# Nanobody substitutions against a DUF2849 domain-containing protein

The target is a DUF2849 domain-containing protein from Alphaproteobacteria.

Target sequence: MALKIITANKVKNGAVVYLSAEKWSERINDSAVSSSEKEEKKLEEKAKKSVETQVVIDPYLIEVIQKNGNIVPTRYRELIRAKGPTTDPKLKKNN

Starting nanobody, numbered sequentially along the chain: EVQLVESGGGLVQAGGSLRLSCVASGIDGNLGTMAWYRQPPGNERDWVATIYDDVTEYADSVKGRFTVSRDNAKNTLYLQMNSLEPEDTATYYCWDNFNRIWGQGTLVTVSS

In silico complex, binder last:
Amino acid sequence: MALKIITANKVKNGAVVYLSAEKWSERINDSAVSSSEKEEKKLEEKAKKSVETQVVIDPYLIEVIQKNGNIVPTRYRELIRAKGPTTDPKLKKNN
Amino acid sequence: EVQLVESGGGLVQAGGSLRLSCVASGIDGNLGTMAWYRQPPGNERDWVATIYDDVTEYADSVKGRFTVSRDNAKNTLYLQMNSLEPEDTATYYCWDNFNRIWGQGTLVTVSS
């Protein structure tokens, strides 16, 4: 019912990242979007493997909506996190 | 391996209608969040419509003229396009958001 994506932080530089199908992206619109508990579990399994291989830390699901073809977090802290400063200055601009 | 194959494109007169299909193979279970995009000649790929469960959303430029739907028994996504305009000319792509997979596209040409 609710749409969800996974966010985490990169181990290398602490950047805010989002799980795409095969990799992690600093662009929230690259996220793989789950629409069911089955798909959420698949995303969580991929995230767990990325923790085990030390690519990311602290992965968690966040609720999103789609608006005009864009992925938008429903919680304010996650909206700010997606737009906020990272260790990569190139991502301060609009995603 | 997930694959998407679009069909139904072609040449149509302005004011006409066309139905596009996107057949998904290699999907484990039902289709998740699916979308249609289009790429007009010489331009970037633009979002057209999204569907998940019974929820649909449309770009303003197609709202009221296009309808996205799906048949889970056939793992097929549809785009019904009515009142076509020359500006609708584009290659239309099916998108699986969960698997992050594009189809190869189907060309729609609307002549005036």

All structures and binding effects described here are computed predictions, not measurements.

## CDR3 and the edge of CDR2

The first variant has leucine in place of Phe98 and methionine in place of Asn99, both in the nanobody's CDR3. Phe98 rests against the target's Ser34 and helix residues Glu39, Lys42 and Leu43, while Asn99 only grazes the target's Ala21. Predicted binding is much weaker, and the starting design remains the baseline, the best design so far. The variant has no reliable pose. Leucine may cover the helix less well than a flat ring does, though methionine could also be responsible.

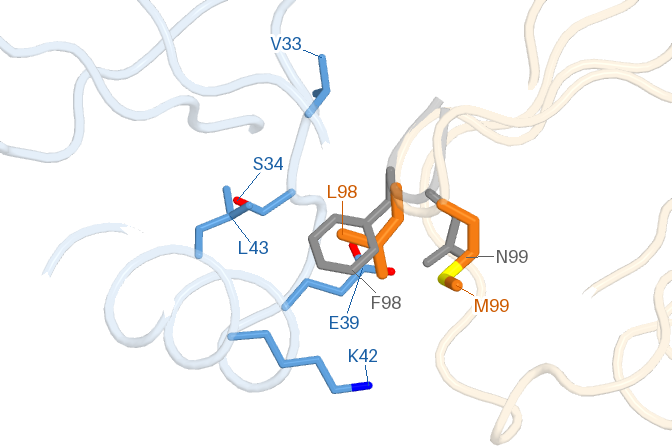
Leucine in place of Phe98 and methionine in place of Asn99, overlaid on the baseline pose near the target's Glu39, Lys42 and Leu43, with old side chains gray, new ones orange and target residues blue. Throughout, dashed lines are the polar contacts of just the one model drawn; the description keeps to bonds found in a majority of the models.

The next variant has aspartate in place of Glu57 in CDR2 and glutamine in place of Arg100 in CDR3. Glu57 touches the target's Lys67 and hydrogen-bonds to its Asn68 backbone. Arg100 lies against target residues Ala21 and Asp30 to Ala32, bonding to the Asp30 and Ser31 backbone and forming a salt bridge with Asp30. This variant outperforms the baseline in silico and replaces it.

Asp57 keeps only the Asn68 bond. Gln100 hydrogen-bonds to the target's Ser20 and touches Ala21 and Ala32, while the nanobody's Asn97 gains a bond to the target's Ser31 backbone. The shorter glutamine may let CDR3 settle differently, making up for the lost salt bridge, but the two substitutions cannot be credited separately.

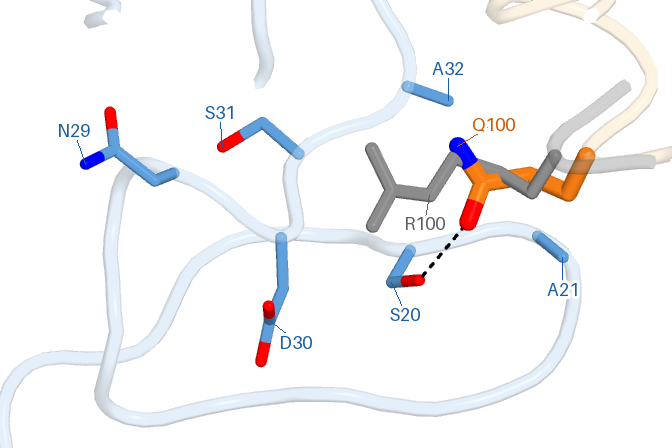
Glutamine in place of Arg100, with the target's Ser20, Ala21, Asp30, Ser31 and Ala32.

## CDR1 and CDR2 near the target's N-terminus

Aspartate now goes in place of Asn30 in CDR1, and phenylalanine in place of Asp53 in CDR2. Asn30 has no lasting contact with the target, and Asp53 just brushes its Met1. Predicted binding is improved, and both substitutions join the baseline.

The nanobody's Asp30 is no more engaged than the asparagine was, but Phe53 lies against the target's Met1, Ala2, Leu3 and Ser35. The nanobody's Asp28 also gains packing against target Lys38, and its Tyr52 bonds to the target's Gln66 backbone. A large side chain reaching a largely nonpolar patch is a plausible source of the gain.

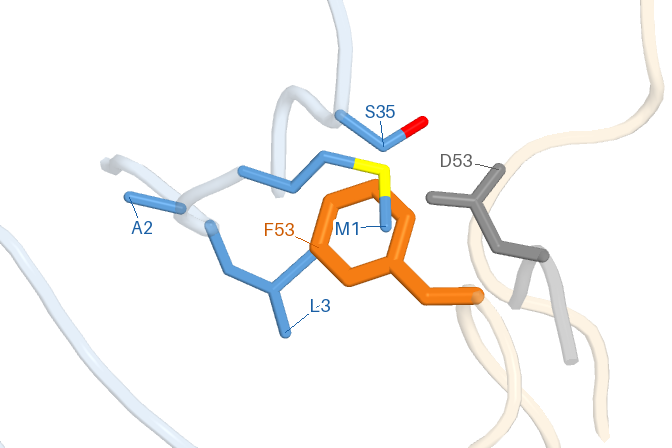
Phenylalanine in place of Asp53, with the target's Met1, Ala2, Leu3 and Ser35.

The following variant carries leucine in place of Thr33 in CDR1 and arginine in place of the new Phe53. Thr33 only skims the target's Leu3, Val33, Ser35 and Gln66, whereas Phe53 covers the N-terminal patch. Predicted binding is stronger, so this becomes the baseline.

Leu33 packs against the target's Val33 and Gln66. Arg53 still touches the target's Met1 and hydrogen-bonds to the backbone of Met1 and Ser35. The nanobody's Tyr52 lets go of target Gln66, and its Phe98 leaves target Ser34. Those losses seem to be outweighed by leucine's better nonpolar fit, arginine's reach to exposed backbone, or both.

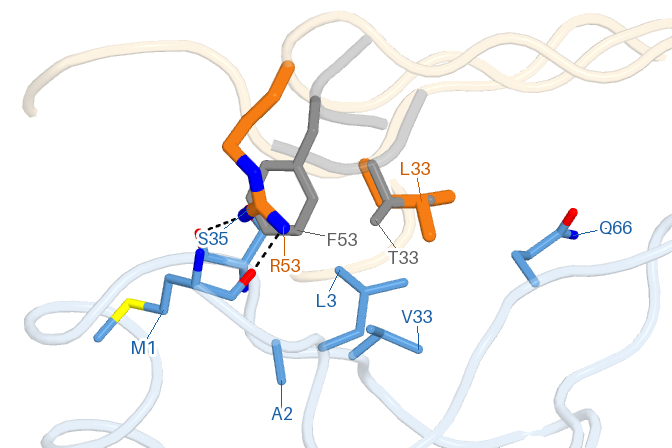
Arginine in place of Phe53 and leucine in place of Thr33, with the target's Met1, Leu3, Val33, Ser35 and Gln66.

Next come lysine in place of Gly32, a CDR1 residue that lightly touches the target's Ser35 and Glu39, and tyrosine in place of Arg53, which bonds to target Met1 and Ser35. The variant underperforms badly in silico and is dropped.

The contacts do not explain this. Lys32 stays marginal, Tyr53 reproduces arginine's contacts, and the nanobody's Tyr52 and Phe98 regain packing on target Gln66 and Ser34, respectively. One possibility is that CDR1 needs glycine's backbone freedom.

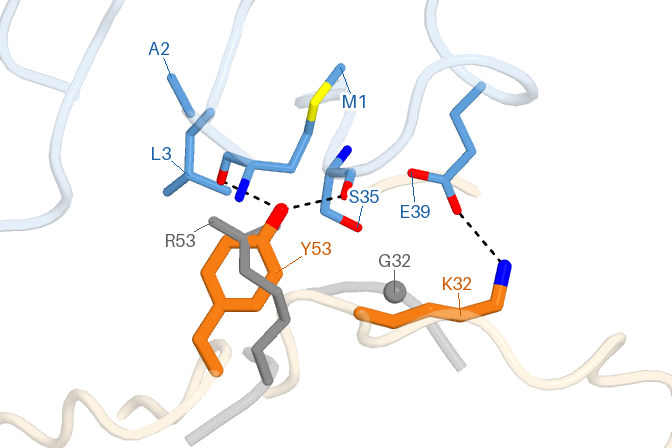
Tyrosine in place of Arg53 and lysine in place of Gly32, with the target's Met1, Leu3, Ser35 and Glu39.

## Around the target's Val33 and the nearby helix

In CDR3, isoleucine goes in place of Asn97 and tryptophan in place of Phe98. Asn97 touches the target's Val33 and bonds to the Ser31 and Val33 backbone, while Phe98 sits on the target's helix. Predicted binding is sharply reduced, and the baseline stands. No dependable pose emerges. Isoleucine's side chain cannot form asparagine's hydrogen bonds, and tryptophan may be too bulky.

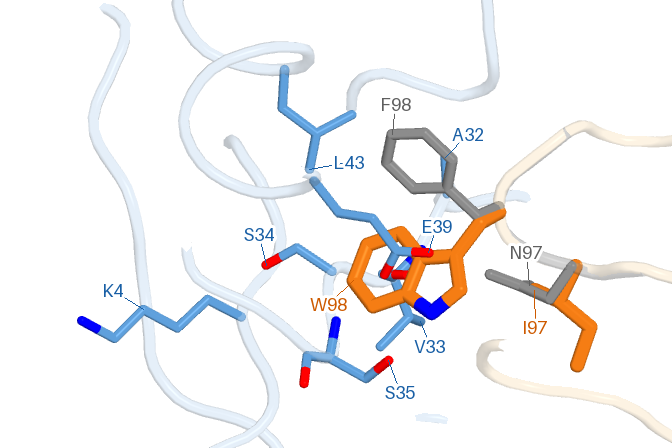
Tryptophan in place of Phe98 and isoleucine in place of Asn97, overlaid on the baseline pose near the target's Val33, Glu39 and Leu43.

Another variant pairs glycine in place of Asp57, which bonds to the target's Asn68 backbone, with leucine in place of Asn97, which bonds to the target's Ser31 and Val33. It falls far below the baseline in silico and is not kept. Its placement on the target is uncertain. Leucine resembles asparagine in size but is nonpolar, and glycine has no side chain, so two polar anchors are probably lost together.

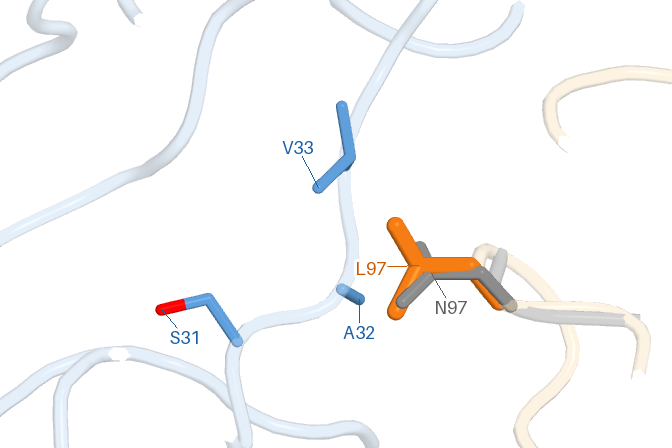
Leucine in place of Asn97, overlaid on the baseline pose near the target's Ser31, Ala32 and Val33.

In CDR1, alanine goes in place of Gly32 and proline in place of Leu33. The glycine lies at the fringe of the target's Ser35 and Glu39, and the leucine contacts target Val33 and Gln66. Predicted binding is far weaker, and neither substitution is retained. The complex cannot be modelled with confidence. Both substitutions restrict the backbone, which may distort the loop, and proline also lacks leucine's reach.

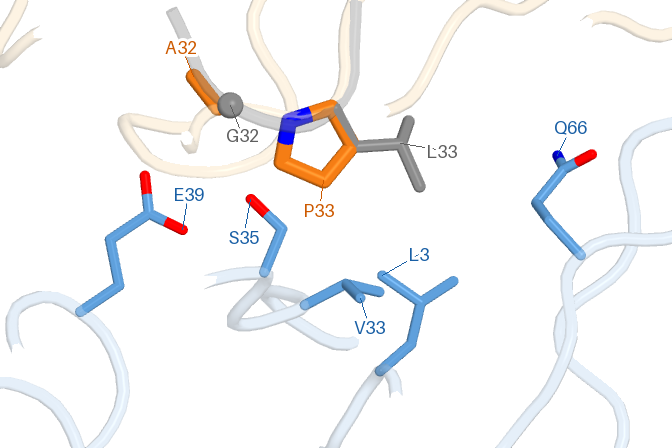
Proline in place of Leu33 and alanine in place of Gly32, overlaid on the baseline pose near the target's Val33, Ser35, Glu39 and Gln66.

The next pair is asparagine in place of Asp28 in CDR1 and leucine in place of Phe98. Asp28 forms a salt bridge with the target's Lys38, and Phe98 contacts Glu39, Lys42 and Leu43 on the same helix. Predicted binding drops steeply, so the baseline stays.

Neutral Asn28 hardly meets target Lys38, and Leu98 keeps target Glu39 and Leu43 but misses Lys42. Losing both a charge pair and some packing probably loosens the hold on this helix.

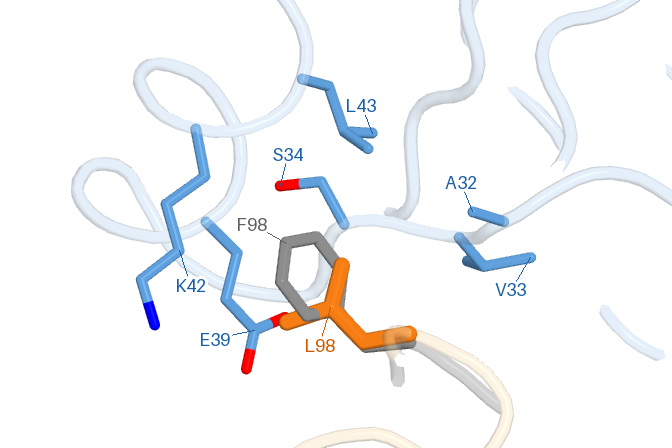
Leucine in place of Phe98, with the target's Ser34, Glu39, Lys42 and Leu43.

Valine in place of Thr50 is then combined with leucine in place of Phe98, the residue on the target's helix. Thr50, in CDR2, both packs against and hydrogen-bonds to Gln66 on a target strand. The variant underperforms by a wide margin in silico and is set aside. It yields no trustworthy pose. Valine mimics threonine's shape without its hydroxyl, so a lost hydrogen bond may compound the loss of the ring.

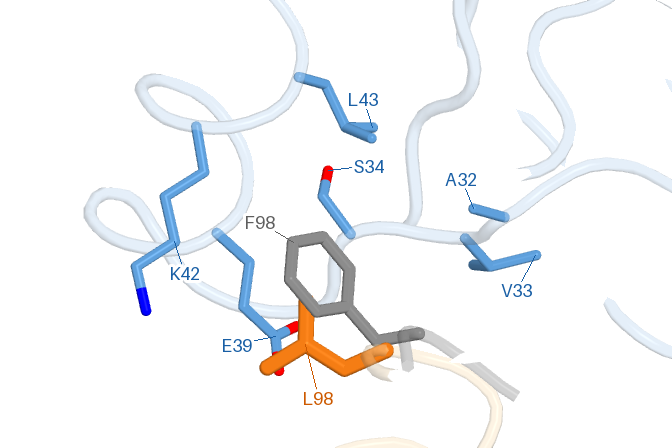
Leucine in place of Phe98, overlaid on the baseline pose near the target's Val33, Glu39, Lys42 and Leu43.

## Backbone contacts from CDR2 and CDR3

Within CDR2, arginine goes in place of Tyr52, which lies against the target's Leu3, and threonine in place of Asp57, which bonds to its Asn68. Predicted binding is greatly reduced, leaving the baseline as it was. The prediction finds no convincing pose. A flexible, charged side chain may be a poor partner for the target's leucine, and threonine may fail to replace aspartate's backbone bond.

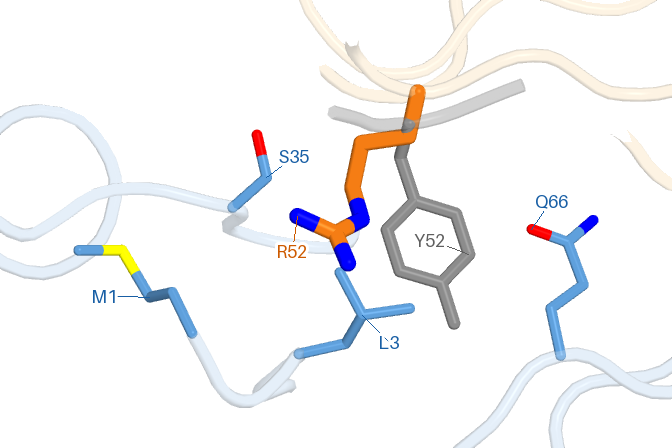
Arginine in place of Tyr52, with the target's Met1, Leu3, Ser35 and Gln66.

The next variant has glutamate in place of Arg53 and glycine in place of Asn97. Both original residues bond to target backbone, Arg53 at Met1 and Ser35, and Asn97 at Ser31 and Val33. Predicted binding is much weaker, and the variant is discarded. No pose is well supported. Neither replacement has a side chain that normally donates hydrogen bonds, which could leave backbone carbonyls without partners at both sites.

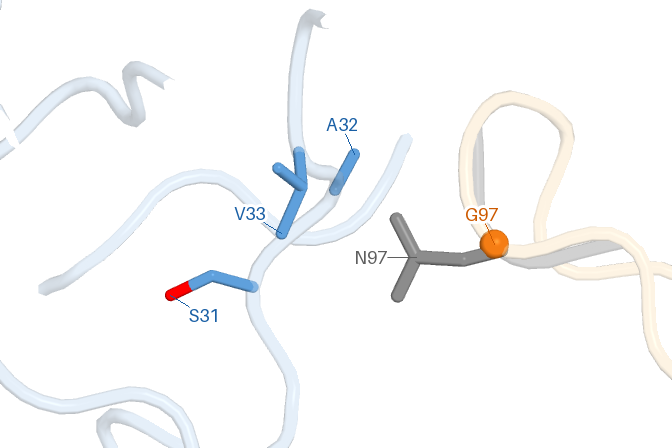
Glycine in place of Asn97, overlaid on the baseline pose near the target's Ser31, Ala32 and Val33.

Tryptophan in place of Asn97 and histidine in place of Phe98 alter the CDR3 pair that holds the target's Val33 loop and the adjoining helix. In silico this variant heavily underperforms the baseline, which is retained. Its binding mode is unresolved. Tryptophan probably crowds a site suited to a small amide, while histidine offers the target's Leu43 a smaller, more polar ring.

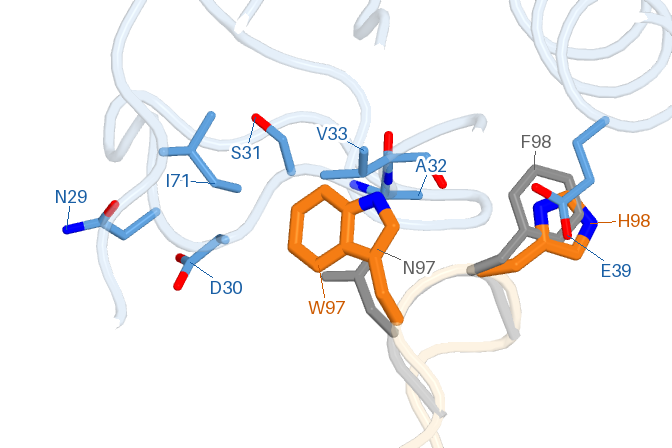
Tryptophan in place of Asn97 and histidine in place of Phe98, overlaid on the baseline pose near the target's Ser31, Val33 and Glu39.

Lysine now goes in place of Arg53, the partner of target Met1 and Ser35, and serine in place of Asp57, the partner of target Asn68. Predicted binding is reduced, and the baseline holds.

Lys53 only brushes the target's Met1 and Ser35, and Ser57 makes just a faint contact with its Gln66. The backbone bonds are gone at both positions. Positive charge alone seems insufficient at position 53, perhaps because lysine lacks arginine's broad, flat end group.

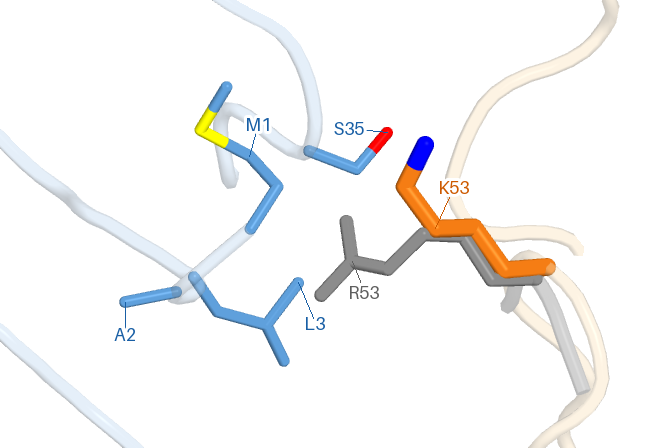
Lysine in place of Arg53, with the target's Met1, Ala2, Leu3 and Ser35.

## Side chains facing the target's Leu3, Gln66 and helix

One CDR2 variant has valine in place of Thr50, which bonds to the target's Gln66, and asparagine in place of Tyr52, which rests on its Leu3. Predicted binding falls a long way, and the pair is not carried forward.

Val50 still packs against target Gln66 but forms no hydrogen bond, and Asn52 scarcely reaches target Leu3 and Ser35. The nanobody's Leu33 picks up contact with target Leu3, apparently too little to make up for the missing hydroxyl and ring.

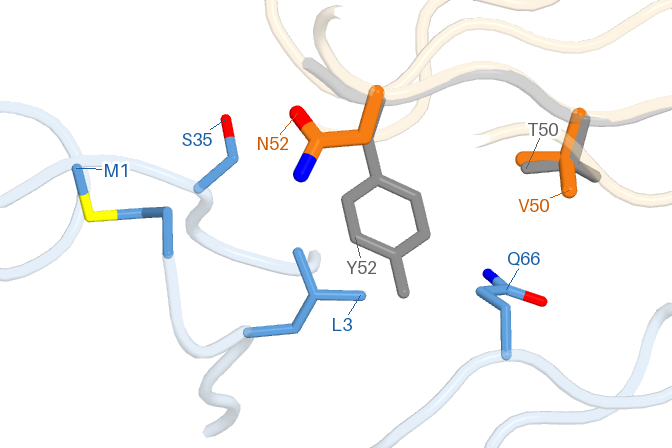
Asparagine in place of Tyr52 and valine in place of Thr50, with the target's Leu3, Ser35 and Gln66.

At the same two sites, facing target Gln66 and Leu3, serine goes in place of Thr50 and arginine in place of Tyr52. The variant greatly underperforms in silico, so the baseline remains.

Ser50 keeps the bond to target Gln66 but loses the packing. Arg52 touches the target's Leu3 and Ser35 and bonds to its Met1 backbone. The nanobody's Arg53 loses its bond to target Ser35, although Phe98 regains contact with target Ser34. Threonine's methyl group may matter alongside its hydroxyl, and adjacent arginines may interfere with each other.

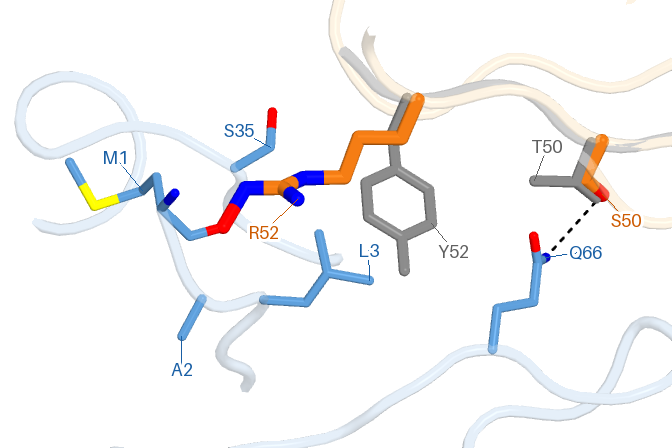
Arginine in place of Tyr52 and serine in place of Thr50, with the target's Met1, Leu3, Ser35 and Gln66.

Next, phenylalanine goes in place of Tyr52 and valine in place of Arg53, the residues lying against the target's Leu3 and Met1, respectively. Predicted binding is far weaker, and neither is adopted.

Phe52 keeps target Leu3 and adds Ser35, whereas Val53 makes no persistent contact with the target. Valine's short reach is the likelier cause, although a cost from removing tyrosine's hydroxyl cannot be excluded.

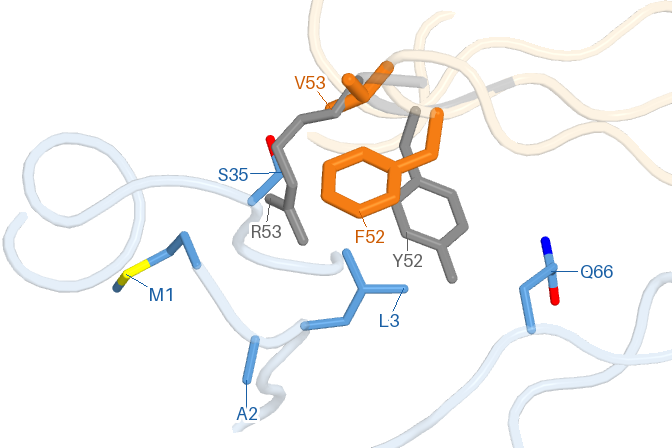
Phenylalanine in place of Tyr52 and valine in place of Arg53, with the target's Met1, Ala2, Leu3 and Ser35.

Another variant places valine in place of Tyr52 and arginine in place of Phe98, exchanging the rings that lie on the target's Leu3 and its helix. Predicted binding is strongly reduced, and the baseline is kept.

Val52 still touches target Leu3. Arg98 packs against target Glu39 and forms a salt bridge with it, but leaves Lys42 and Leu43. The nanobody's Arg53 gains packing on target Ser35, and its Gln100 bonds to the target's Asp30 backbone. These additions seem unable to replace the broad nonpolar surfaces of the rings.

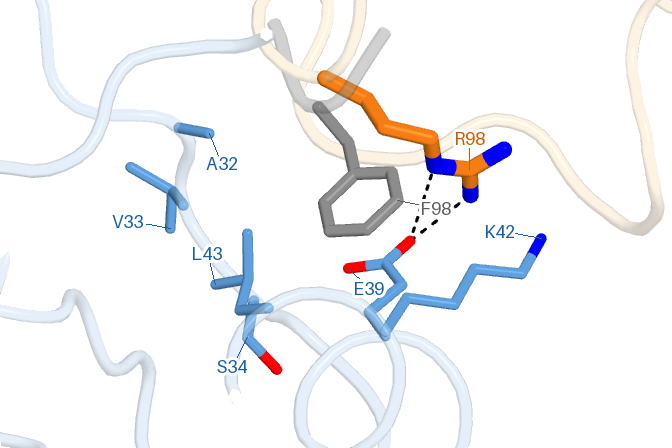
Arginine in place of Phe98, with the target's Ser34, Glu39, Lys42 and Leu43.

Glutamine in place of Arg53 is then paired with threonine in place of Phe98. The originals hold the target's Met1 and Ser35 and its Glu39, Lys42 and Leu43, respectively. The variant substantially underperforms in silico and is dropped. It cannot be placed reliably on the target. Both replacements are smaller and may fall short of their partners.

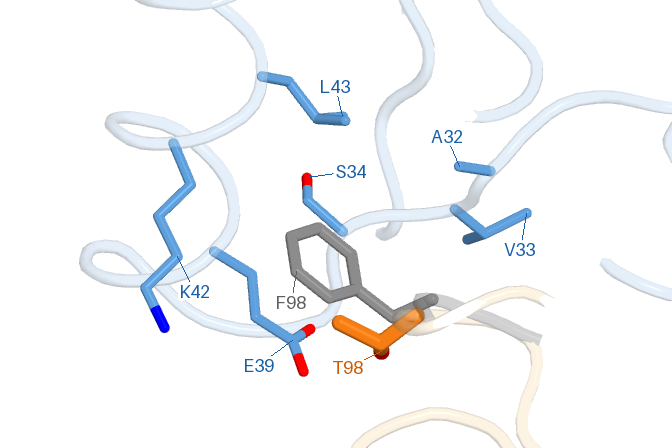
Threonine in place of Phe98, overlaid on the baseline pose near the target's Ser34, Glu39, Lys42 and Leu43.

## The interface as a whole

The best design is the fourth variant. It has aspartate in place of Asn30, leucine in place of Thr33, arginine in place of Asp53, aspartate in place of Glu57 and glutamine in place of Arg100. Its interface is modelled with confidence, and its predicted binding is much stronger than that of the starting nanobody.

Final sequence: EVQLVESGGGLVQAGGSLRLSCVASGIDGDLGLMAWYRQPPGNERDWVATIYRDVTDYADSVKGRFTVSRDNAKNTLYLQMNSLEPEDTATYYCWDNFNQIWGQGTLVTVSS

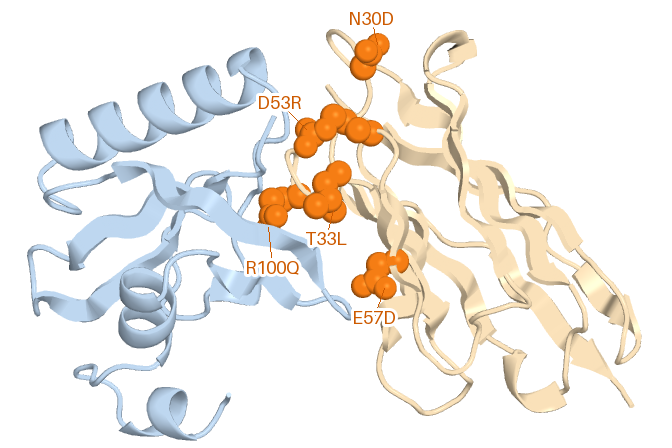
The whole final complex, with the target pale blue, the nanobody pale orange and side chains that differ from the start as orange spheres.

Because substitutions always come in pairs, preferences at single positions are inferences. In CDR3, the predictions favor a small amide, Asn97, on the target's Ser31 and Val33 backbone, and a nonpolar ring, Phe98, on its Glu39, Lys42 and Leu43. Every variant that replaces either has much weaker predicted binding. Neutral Gln100 suits the target's Ser20 and Ala21.

In CDR2, the predictions favor Thr50, with both hydroxyl and methyl, against target Gln66, and aromatic Tyr52 against target Leu3. They also favor the long donor Arg53 at target Met1 and Ser35, and acidic Asp57 at the target's Asn68 backbone. Framework Trp47, which is never varied, packs beside it on target Asn68 and Gly69. In CDR1, they favor acidic Asp28 opposite target Lys38, glycine at position 32, and nonpolar Leu33 against target Val33 and Gln66.

The predictions disfavor stiffening CDR1, shortening the side chain at position 53, removing the polar anchors, and trading the rings at positions 52 and 98 for small or charged residues, even when that creates a new hydrogen bond or salt bridge.